Q: What surface does this minibinder cover on its target, the probable chemoreceptor glutamine deamidase CheD?

A: Mostly loops, where exposed hydrophobic side chains lie among polar and positively charged ones. Every structure and binding outcome here is computed, and none is measured.

Q: Here is the target: MGEMIKVGMADMNVCKPPDSITTLGLGSCVGIVLYDPGKKVSGMVHVMLPDSTKIKNNENIAKFADTGIDELVRRLLVLGATRSSLVAKIAGGAQMFAFSSNNDMLRVGERNVEATKEKLNSLRIPILAQDTGLNYGRTIEFNPESSELLIKSVGKPQKKI

And the starting binder: QDFIDELMDELFEIFREFYQEFMEENLEKVDGDGDPSPTSKRVKFVWILFDLFFEIYVFVVEN

Here is the predicted structure of the unmutated complex.
């Protein structure tokens, strides 16, 4: 039986069978899984902000979609992933409270999802599945053996994508 | 502005640590299709509260 590797906010880790990897408490944040399905090498980053260039205190590269995705790719290649085989599944980016706003800063979840998709597209990493937006929080668990991303929410049936 | 940014970073880290610990302790207790409980209501409330604080944090540190 493998272990469940826990990824905290603004952090990342990598994972191979028999282990699995999880992050909890996704509201506006986005959980990003990158993996090589043939090699069964995977990783997860819990990003909080879309763009490291908008923040002076940006030393934590896992905190941002732009820098976090780059570093996660690097770690997967070190573990033997083939660059052209990398694919993604993503979840999170919710709007947890009702707010009428035209301010881009007040739509952090939406901005995170957009930045994540833009970054993955620029890297030509296809997104095979997603469960983003809406108005509820998510916990996710990724199994590198099956390539399934389990999504859990309070008071909702679990689903796999 | 540097002082305010530094203060917000410190407050964010403290709140993030408490949020993470709270969720790690309580989410498994409310996972699944069960009826609403006091714990599930507290989890949803804390989730919303943290996300609201987070949006305020982002507004401050990006400006």
């Amino acid at each position: 039986m493998g272990e469940m590797i826990k990824v905290g906010m603004a952090d990342m880790n990598v994972c191979k069978p028999p282990d699995s990897i999880t992050t909890l408490g996704l509201g506006s944040c986005v959980g990003i899984v990158l993996y090589d399905p043939g090699k069964k090498v995977s990783g997860m980053v819990h990003v909080m902000l879309p763009d490291s260039t908008k923040i002076k205190n940006n030393e934590n590269i896992a905190k941002f979609a732009d820098t976090g995705i780059d570093e996660l790719v690097r770690r997967l290649l070190v573990l033997g992933a083939t660059r052209s085989s990398l694919v993604a599944k993503i979840a999170g980016g919710a709007q947890m409270f009702a707010f009428s706003s035209n301010n881009d800063m007040l739509r952090v979840g939406e901005r995170n999802v957009e930045a994540t998709k833009e970054k993955l597209n620029s890297l030509r990493i296809p997104i095979l599945a997603q469960d983003t937006g809406l108005n509820y929080g998510r916990t996710i668990e990724f199994n590198p053996e099956s390539s399934e991303l389990l999504i859990k929410s309070v008071g909702k049936p679990q689903k796999k994508i | 502005q540097d002082f305010i940014d530094e203060l917000m970073d410190e407050l964010f880290e403290i709140f993030r640590e408490f949020y993470q610990e709270f969720m790690e302790e309580n989410l498994e207790k409310v996972d699944g299709d069960g009826d609403p409980s006091p714990t599930s209501k507290r989890v949803k409330f804390v989730w919303i509260l943290f996300d609201l604080f987070f949006e305020i944090y982002v507004f401050v540190v990006e400006n």

What does p.Val61Tyr do, at the end of the binder's second helix?

A: Its predicted effect is negative. Tyrosine rests against target Ile55 as valine does, so the larger ring finds no new partner. Small shifts elsewhere offer no clear explanation.

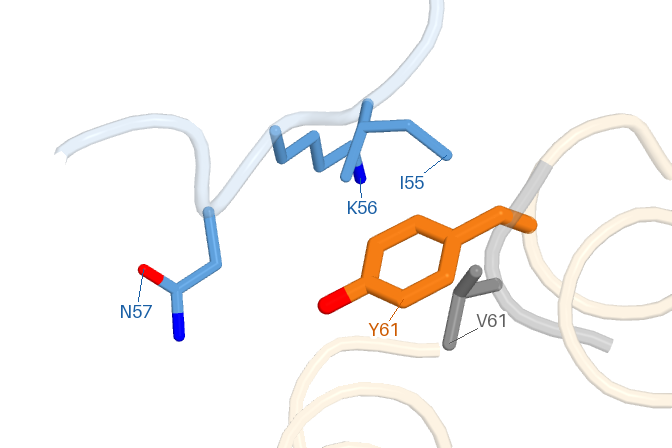
The change p.Val61Tyr near target Ile55, with the old side chain gray, the new one orange and target residues blue. Dashes in these pictures mark polar contacts in a single prediction; the description keeps to bonds found in a majority of the models.

Q: And p.Asp9Lys, in the first helix?

A: Predicted binding is about unchanged. Aspartate hydrogen-bonds to target Asn57, while lysine has no lasting partner, suggesting that this bond matters little. The start remains the running best.

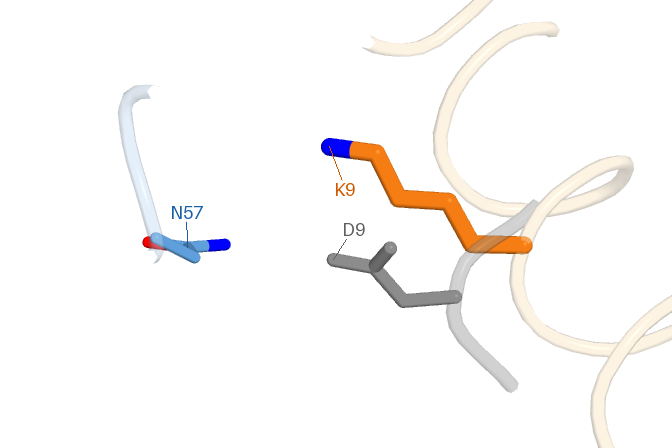
The change p.Asp9Lys beside target Asn57.

Q: What about p.Trp47Asn, in the second helix?

A: This variant is expected to be a weaker binder. Tryptophan hydrogen-bonds to the target's Gly25 backbone and spreads over Gly25, Leu26, Met96, Gly137 and Arg138. Asparagine reaches only Met96, and is probably too small and polar for this patch.

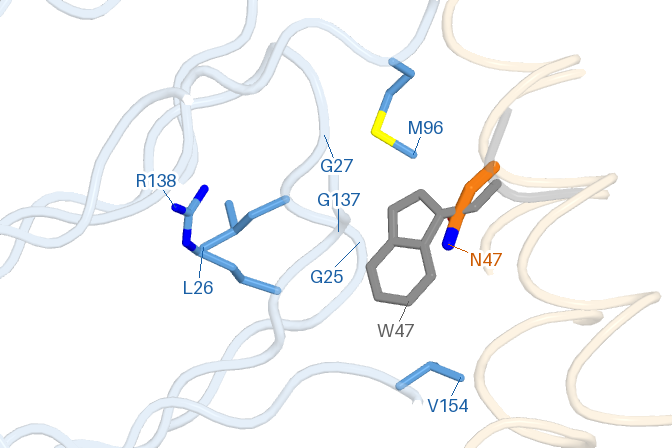
The change p.Trp47Asn among target Gly25, Leu26, Met96 and Gly137.

Q: How does p.Val58Arg fare, farther along that helix?

A: The predicted effect is negative. Arginine keeps valine's contacts with target Leu49 and Val108, but brings a positive charge close to target Arg111, which likely repels it.

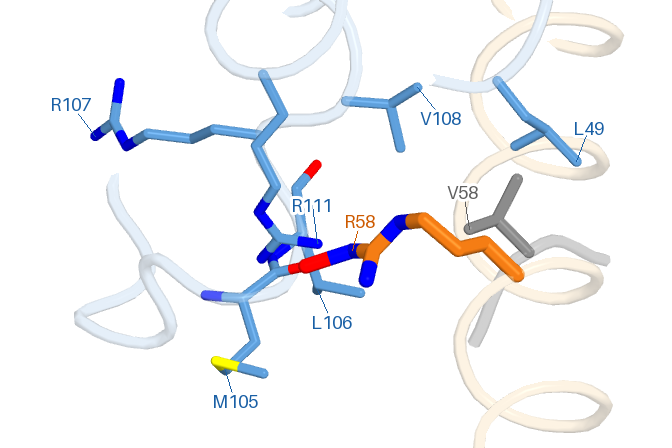
The change p.Val58Arg near target Leu49, Val108 and Arg111.

Q: And p.Val58Thr?

A: The predicted effect is neutral, so it is not kept. Threonine, uncharged and shaped much like valine, still meets target Leu49 and Val108. The site seems to accept some polarity in a compact residue.

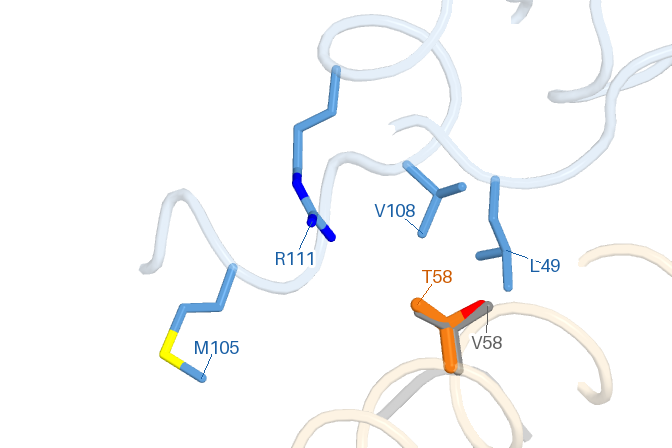
The change p.Val58Thr beside target Leu49 and Val108.

Q: What follows from p.Asp51Leu, midway along the second helix?

A: A weaker binder is expected. Both residues touch target Gly27, Ser28 and Met96, but only aspartate hydrogen-bonds to Ser28, at both its side chain and backbone. Nonpolar contact apparently cannot replace those bonds.

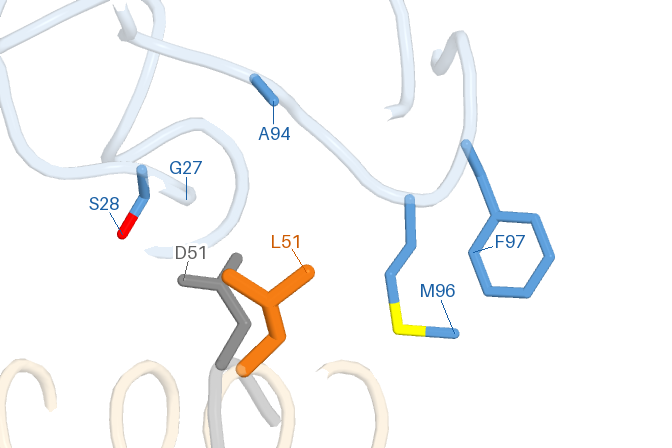
The change p.Asp51Leu against target Gly27, Ser28 and Met96.

Q: What about p.Phe54Leu, one turn on?

A: The predicted effect is positive, making this the running best. Leucine keeps target Leu49 and Val108 while giving up Ser28 and Met48, and binder Arg16 and Phe50 now reach Met48. Removing the ring may let its neighbours settle more closely.

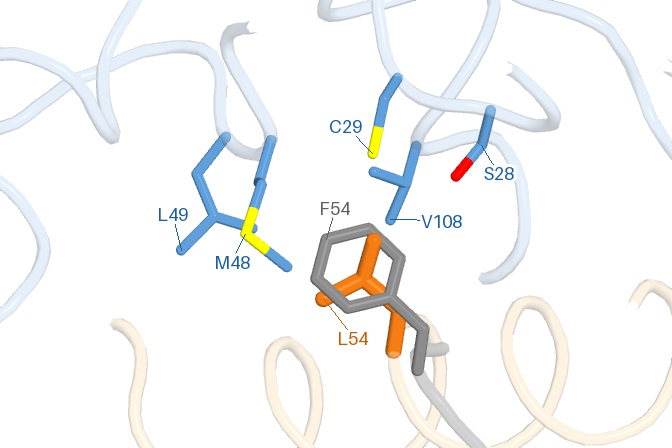
The change p.Phe54Leu among target Ser28, Met48, Leu49 and Val108.

Q: On that design, what do p.Phe12Trp, p.Gly34Ala and p.Phe50Leu do together?

A: This is expected to be a much weaker binder. In the first helix, Trp12 keeps target Met48 but trades Lys63 for Met9. In the second, Leu50 keeps target Met9 but loses Met48. Loop position 34 only grazes target Gly155 either way. The fit around the methionines may suffer, though no single change can be blamed.

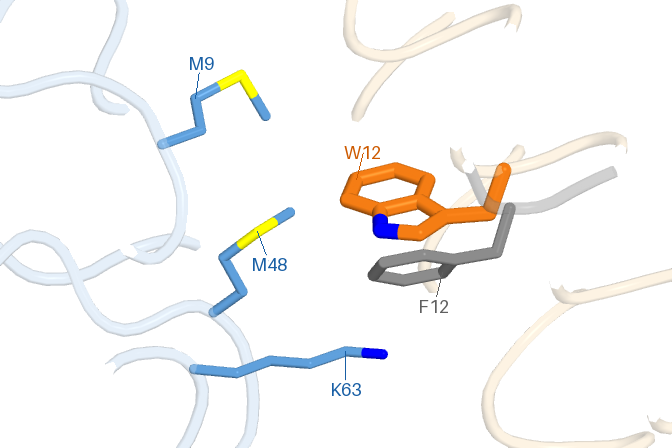
The change p.Phe12Trp near target Met9, Met48 and Lys63.

Q: And p.Gln20Glu and p.Met23Ile in the first helix, with p.Asp51Trp?

A: The predicted effect is strongly negative. Glu20 retains the hydrogen bond to the target's Met9 backbone, and Ile23 makes fuller contact with target Leu24. Trp51 still bonds to target Ser28 and reaches Gln95 and Phe99, but loses Gly27 and the Ser28 backbone bond. Its bulk is a plausible cause, although the changes are not separated.

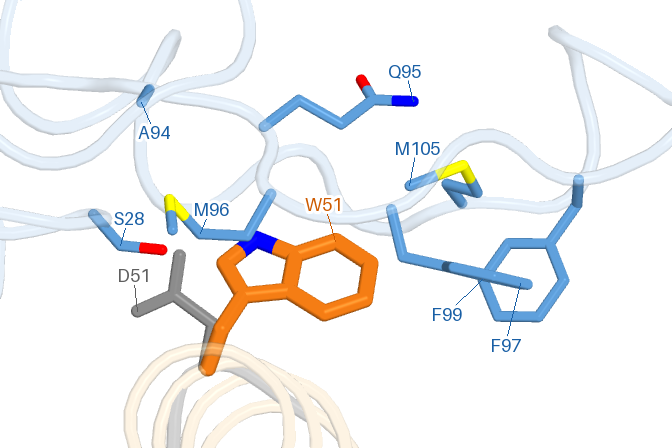
The change p.Asp51Trp among target Ser28, Gln95, Met96 and Phe97.

Q: What does p.Lys44Arg do, early in the second helix?

A: Predicted binding stays level. Neither side chain holds a lasting target contact in this design, so lysine stays.

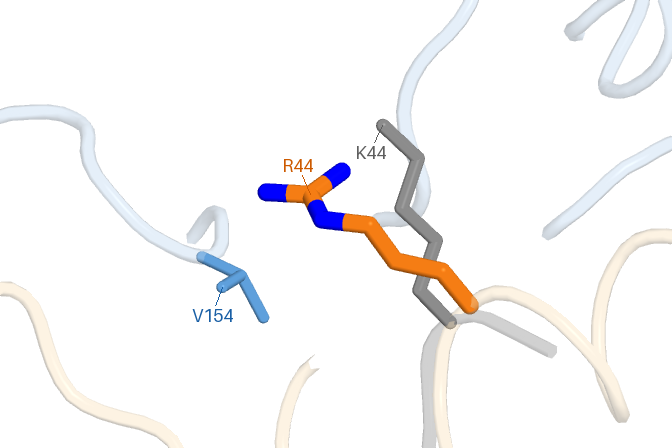
The change p.Lys44Arg near target Val154.

Q: And p.Leu52Phe, in the same helix?

A: Expect a weaker binder. Phenylalanine keeps leucine's contact with target Phe97 and adds Phe99, but the binder's terminal Asn63 loses a backbone hydrogen bond to target Lys54. The local contacts do not explain the decline.

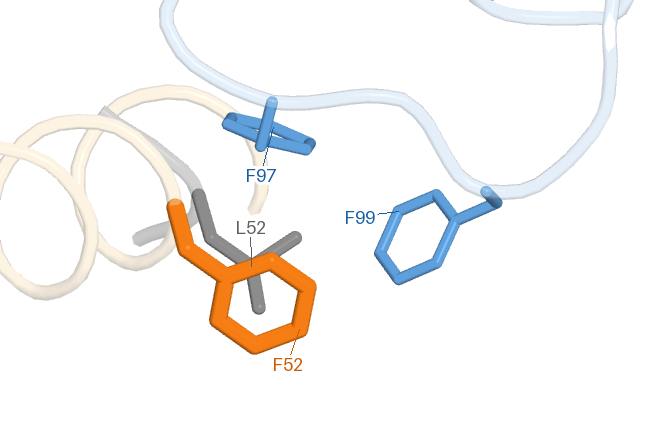
The change p.Leu52Phe beside target Phe97 and Phe99.

Q: How do p.Gln20Glu, p.Asp51His and p.Glu62Gln fare together?

A: Their predicted effect is strongly negative. Glu20 again holds the target's Met9 backbone, but His51 makes neither hydrogen bond to target Ser28. In the binder's tail, Gln62 touches target Lys54 and Ile55 yet forfeits the salt bridge to Arg111. Either loss could contribute.

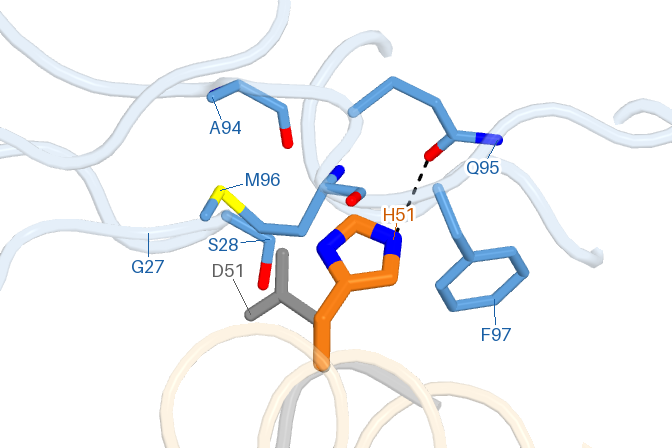
The change p.Asp51His near target Ser28, Gln95, Met96 and Phe97.

Q: What about p.Glu62Asp alone?

A: It is expected to be a weaker binder. Glutamate lies against target Lys54 and pairs with Arg111, whereas aspartate only brushes Lys54 and Met105. The charge is the same, so the shorter reach is the likely problem.

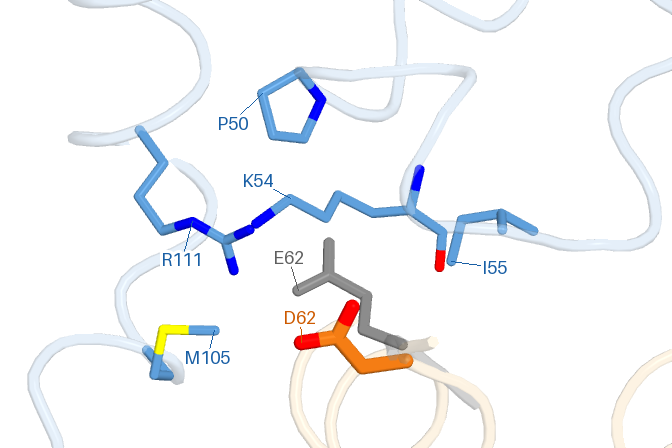
The change p.Glu62Asp near target Lys54, Met105 and Arg111.

Q: And p.Phe12Tyr?

A: Here the predicted effect is negative. Both rings meet target Met48 and Lys63, and the hydroxyl adds no hydrogen bond to the target. Binder Arg16 loses its bond to the target's Met9 backbone, hinting at a disturbed local fit.

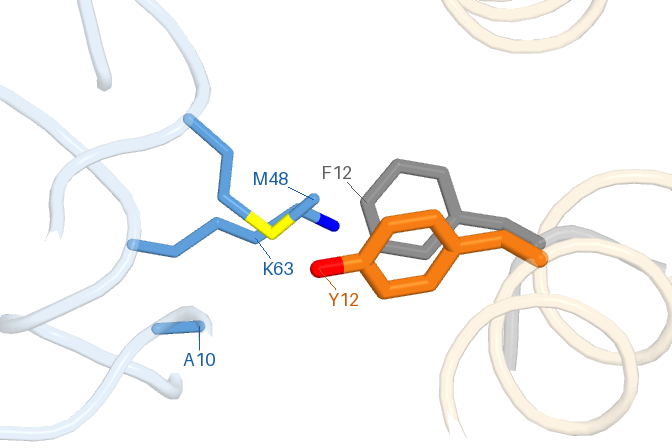
The change p.Phe12Tyr beside target Met48 and Lys63.

Q: What does p.Arg16Gln do, one turn along the first helix?

A: It is expected to be a stronger binder, and becomes the running best. Like arginine, glutamine bonds to the target's Met9 backbone and lies against Met9 and Met48. Unchanged contacts leave the reason open, though a neutral side chain may suit these methionines better.

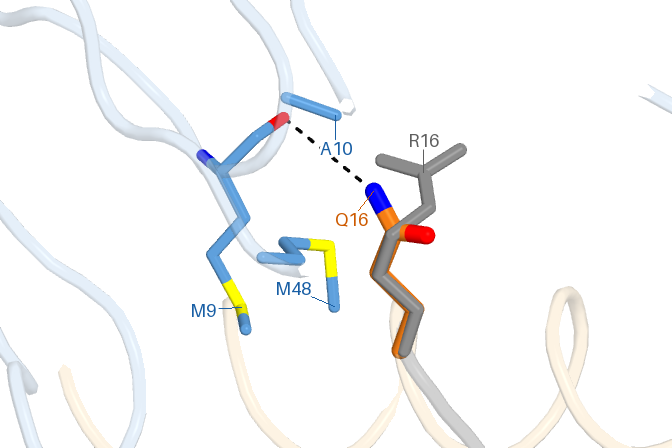
The change p.Arg16Gln against target Met9 and Met48.

Q: And adding p.Asp31Leu in the connecting loop, with p.Ser40Val and p.Trp47Met in the second helix?

A: The predicted effect is positive, and all three carry forward. Leu31 replaces a hydrogen bond to target Thr139 with packing across Thr139, Lys152 and Ser153. Val40 sits against target Val154, which serine scarcely reaches. Met47 gives up target Gly25 and Leu26 but keeps Met96 and Gly137. Binder Asp51 loses its Ser28 backbone bond, while it and Glu55 gain salt bridges to target Arg107. The new hydrophobic contacts may help, but credit belongs to the set.

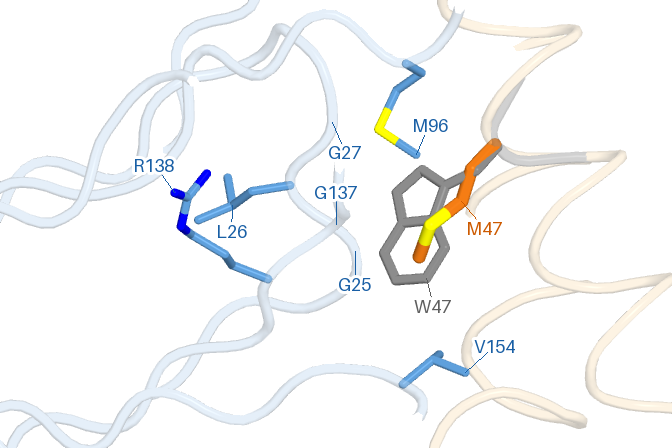
The change p.Trp47Met among target Gly25, Leu26, Met96 and Gly137.

Q: What about p.Tyr19Lys, in the first helix?

A: Predicted binding holds steady, and tyrosine stays. Lysine loses the ring's packing against target Gly25 but preserves the Met9 contact and the Gly25 backbone hydrogen bond, which may be enough.

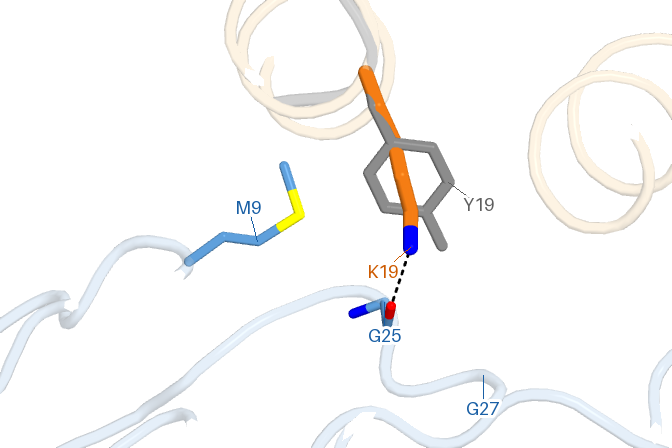
The change p.Tyr19Lys near target Met9 and Gly25.

Q: And p.Lys44Arg on this running best?

A: The predicted effect is negligible, so it is not kept. Lysine here touches target Val154, while arginine merely skims Met96 and Asn135, suggesting little depends on that contact.

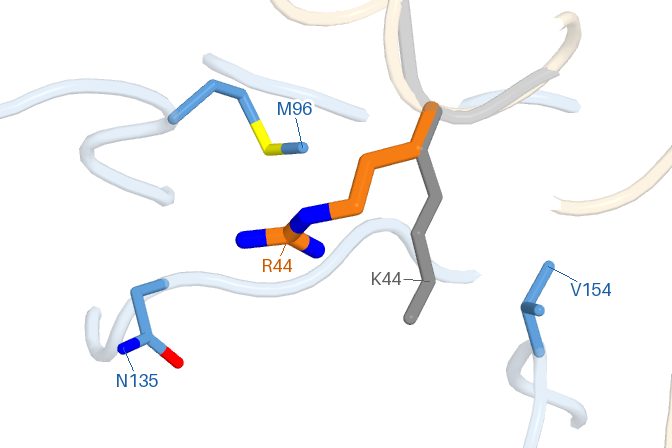
The change p.Lys44Arg near target Met96, Asn135 and Val154.

Q: Which design is best overall?

A: The one carrying p.Arg16Gln, p.Asp31Leu, p.Ser40Val, p.Trp47Met and p.Phe54Leu. It is expected to be a much stronger binder than the start, and its modelled interface is confident.

Its sequence is: QDFIDELMDELFEIFQEFYQEFMEENLEKVLGDGDPSPTVKRVKFVMILFDLFLEIYVFVVEN

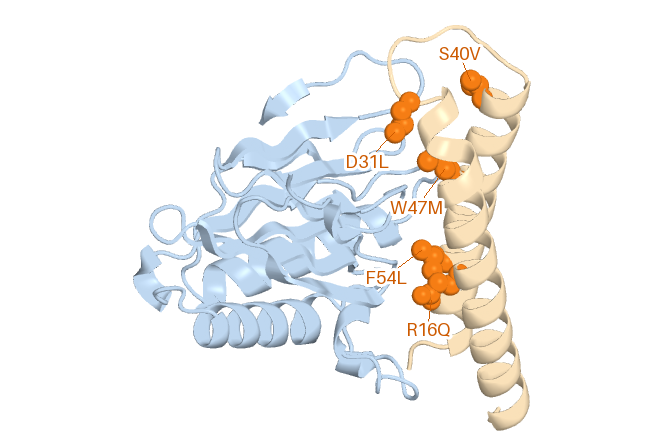
The final complex, with the target pale blue, the binder pale orange and side chains differing from the start as orange spheres.

Q: What does this target want from a binder?

A: The predictions favor two acidic anchors on the binder: Asp51, hydrogen-bonding to target Ser28, and Glu62, long enough to reach target Arg111. Binder Glu55 also pairs with target Arg107.

Around target Met9 and Met48, they favor binder Phe12 and neutral Gln16, with Phe50 alongside and a hydrogen-bond donor at 19 for the target's Gly25 backbone. Along the second helix, they favor modest side chains: leucine at 52 and 54, valine or threonine at 58, and valine at 61. Binder Leu31, Val40 and Met47 are favored as a group, covering the target's Lys152 to Val154 stretch and Met96.

They disfavor asparagine at binder position 47, arginine at 58 near target Arg111, replacing Asp51, shortening Glu62, and tyrosine at 12 or 61 or phenylalanine at 52, even where a larger ring touches more of the target.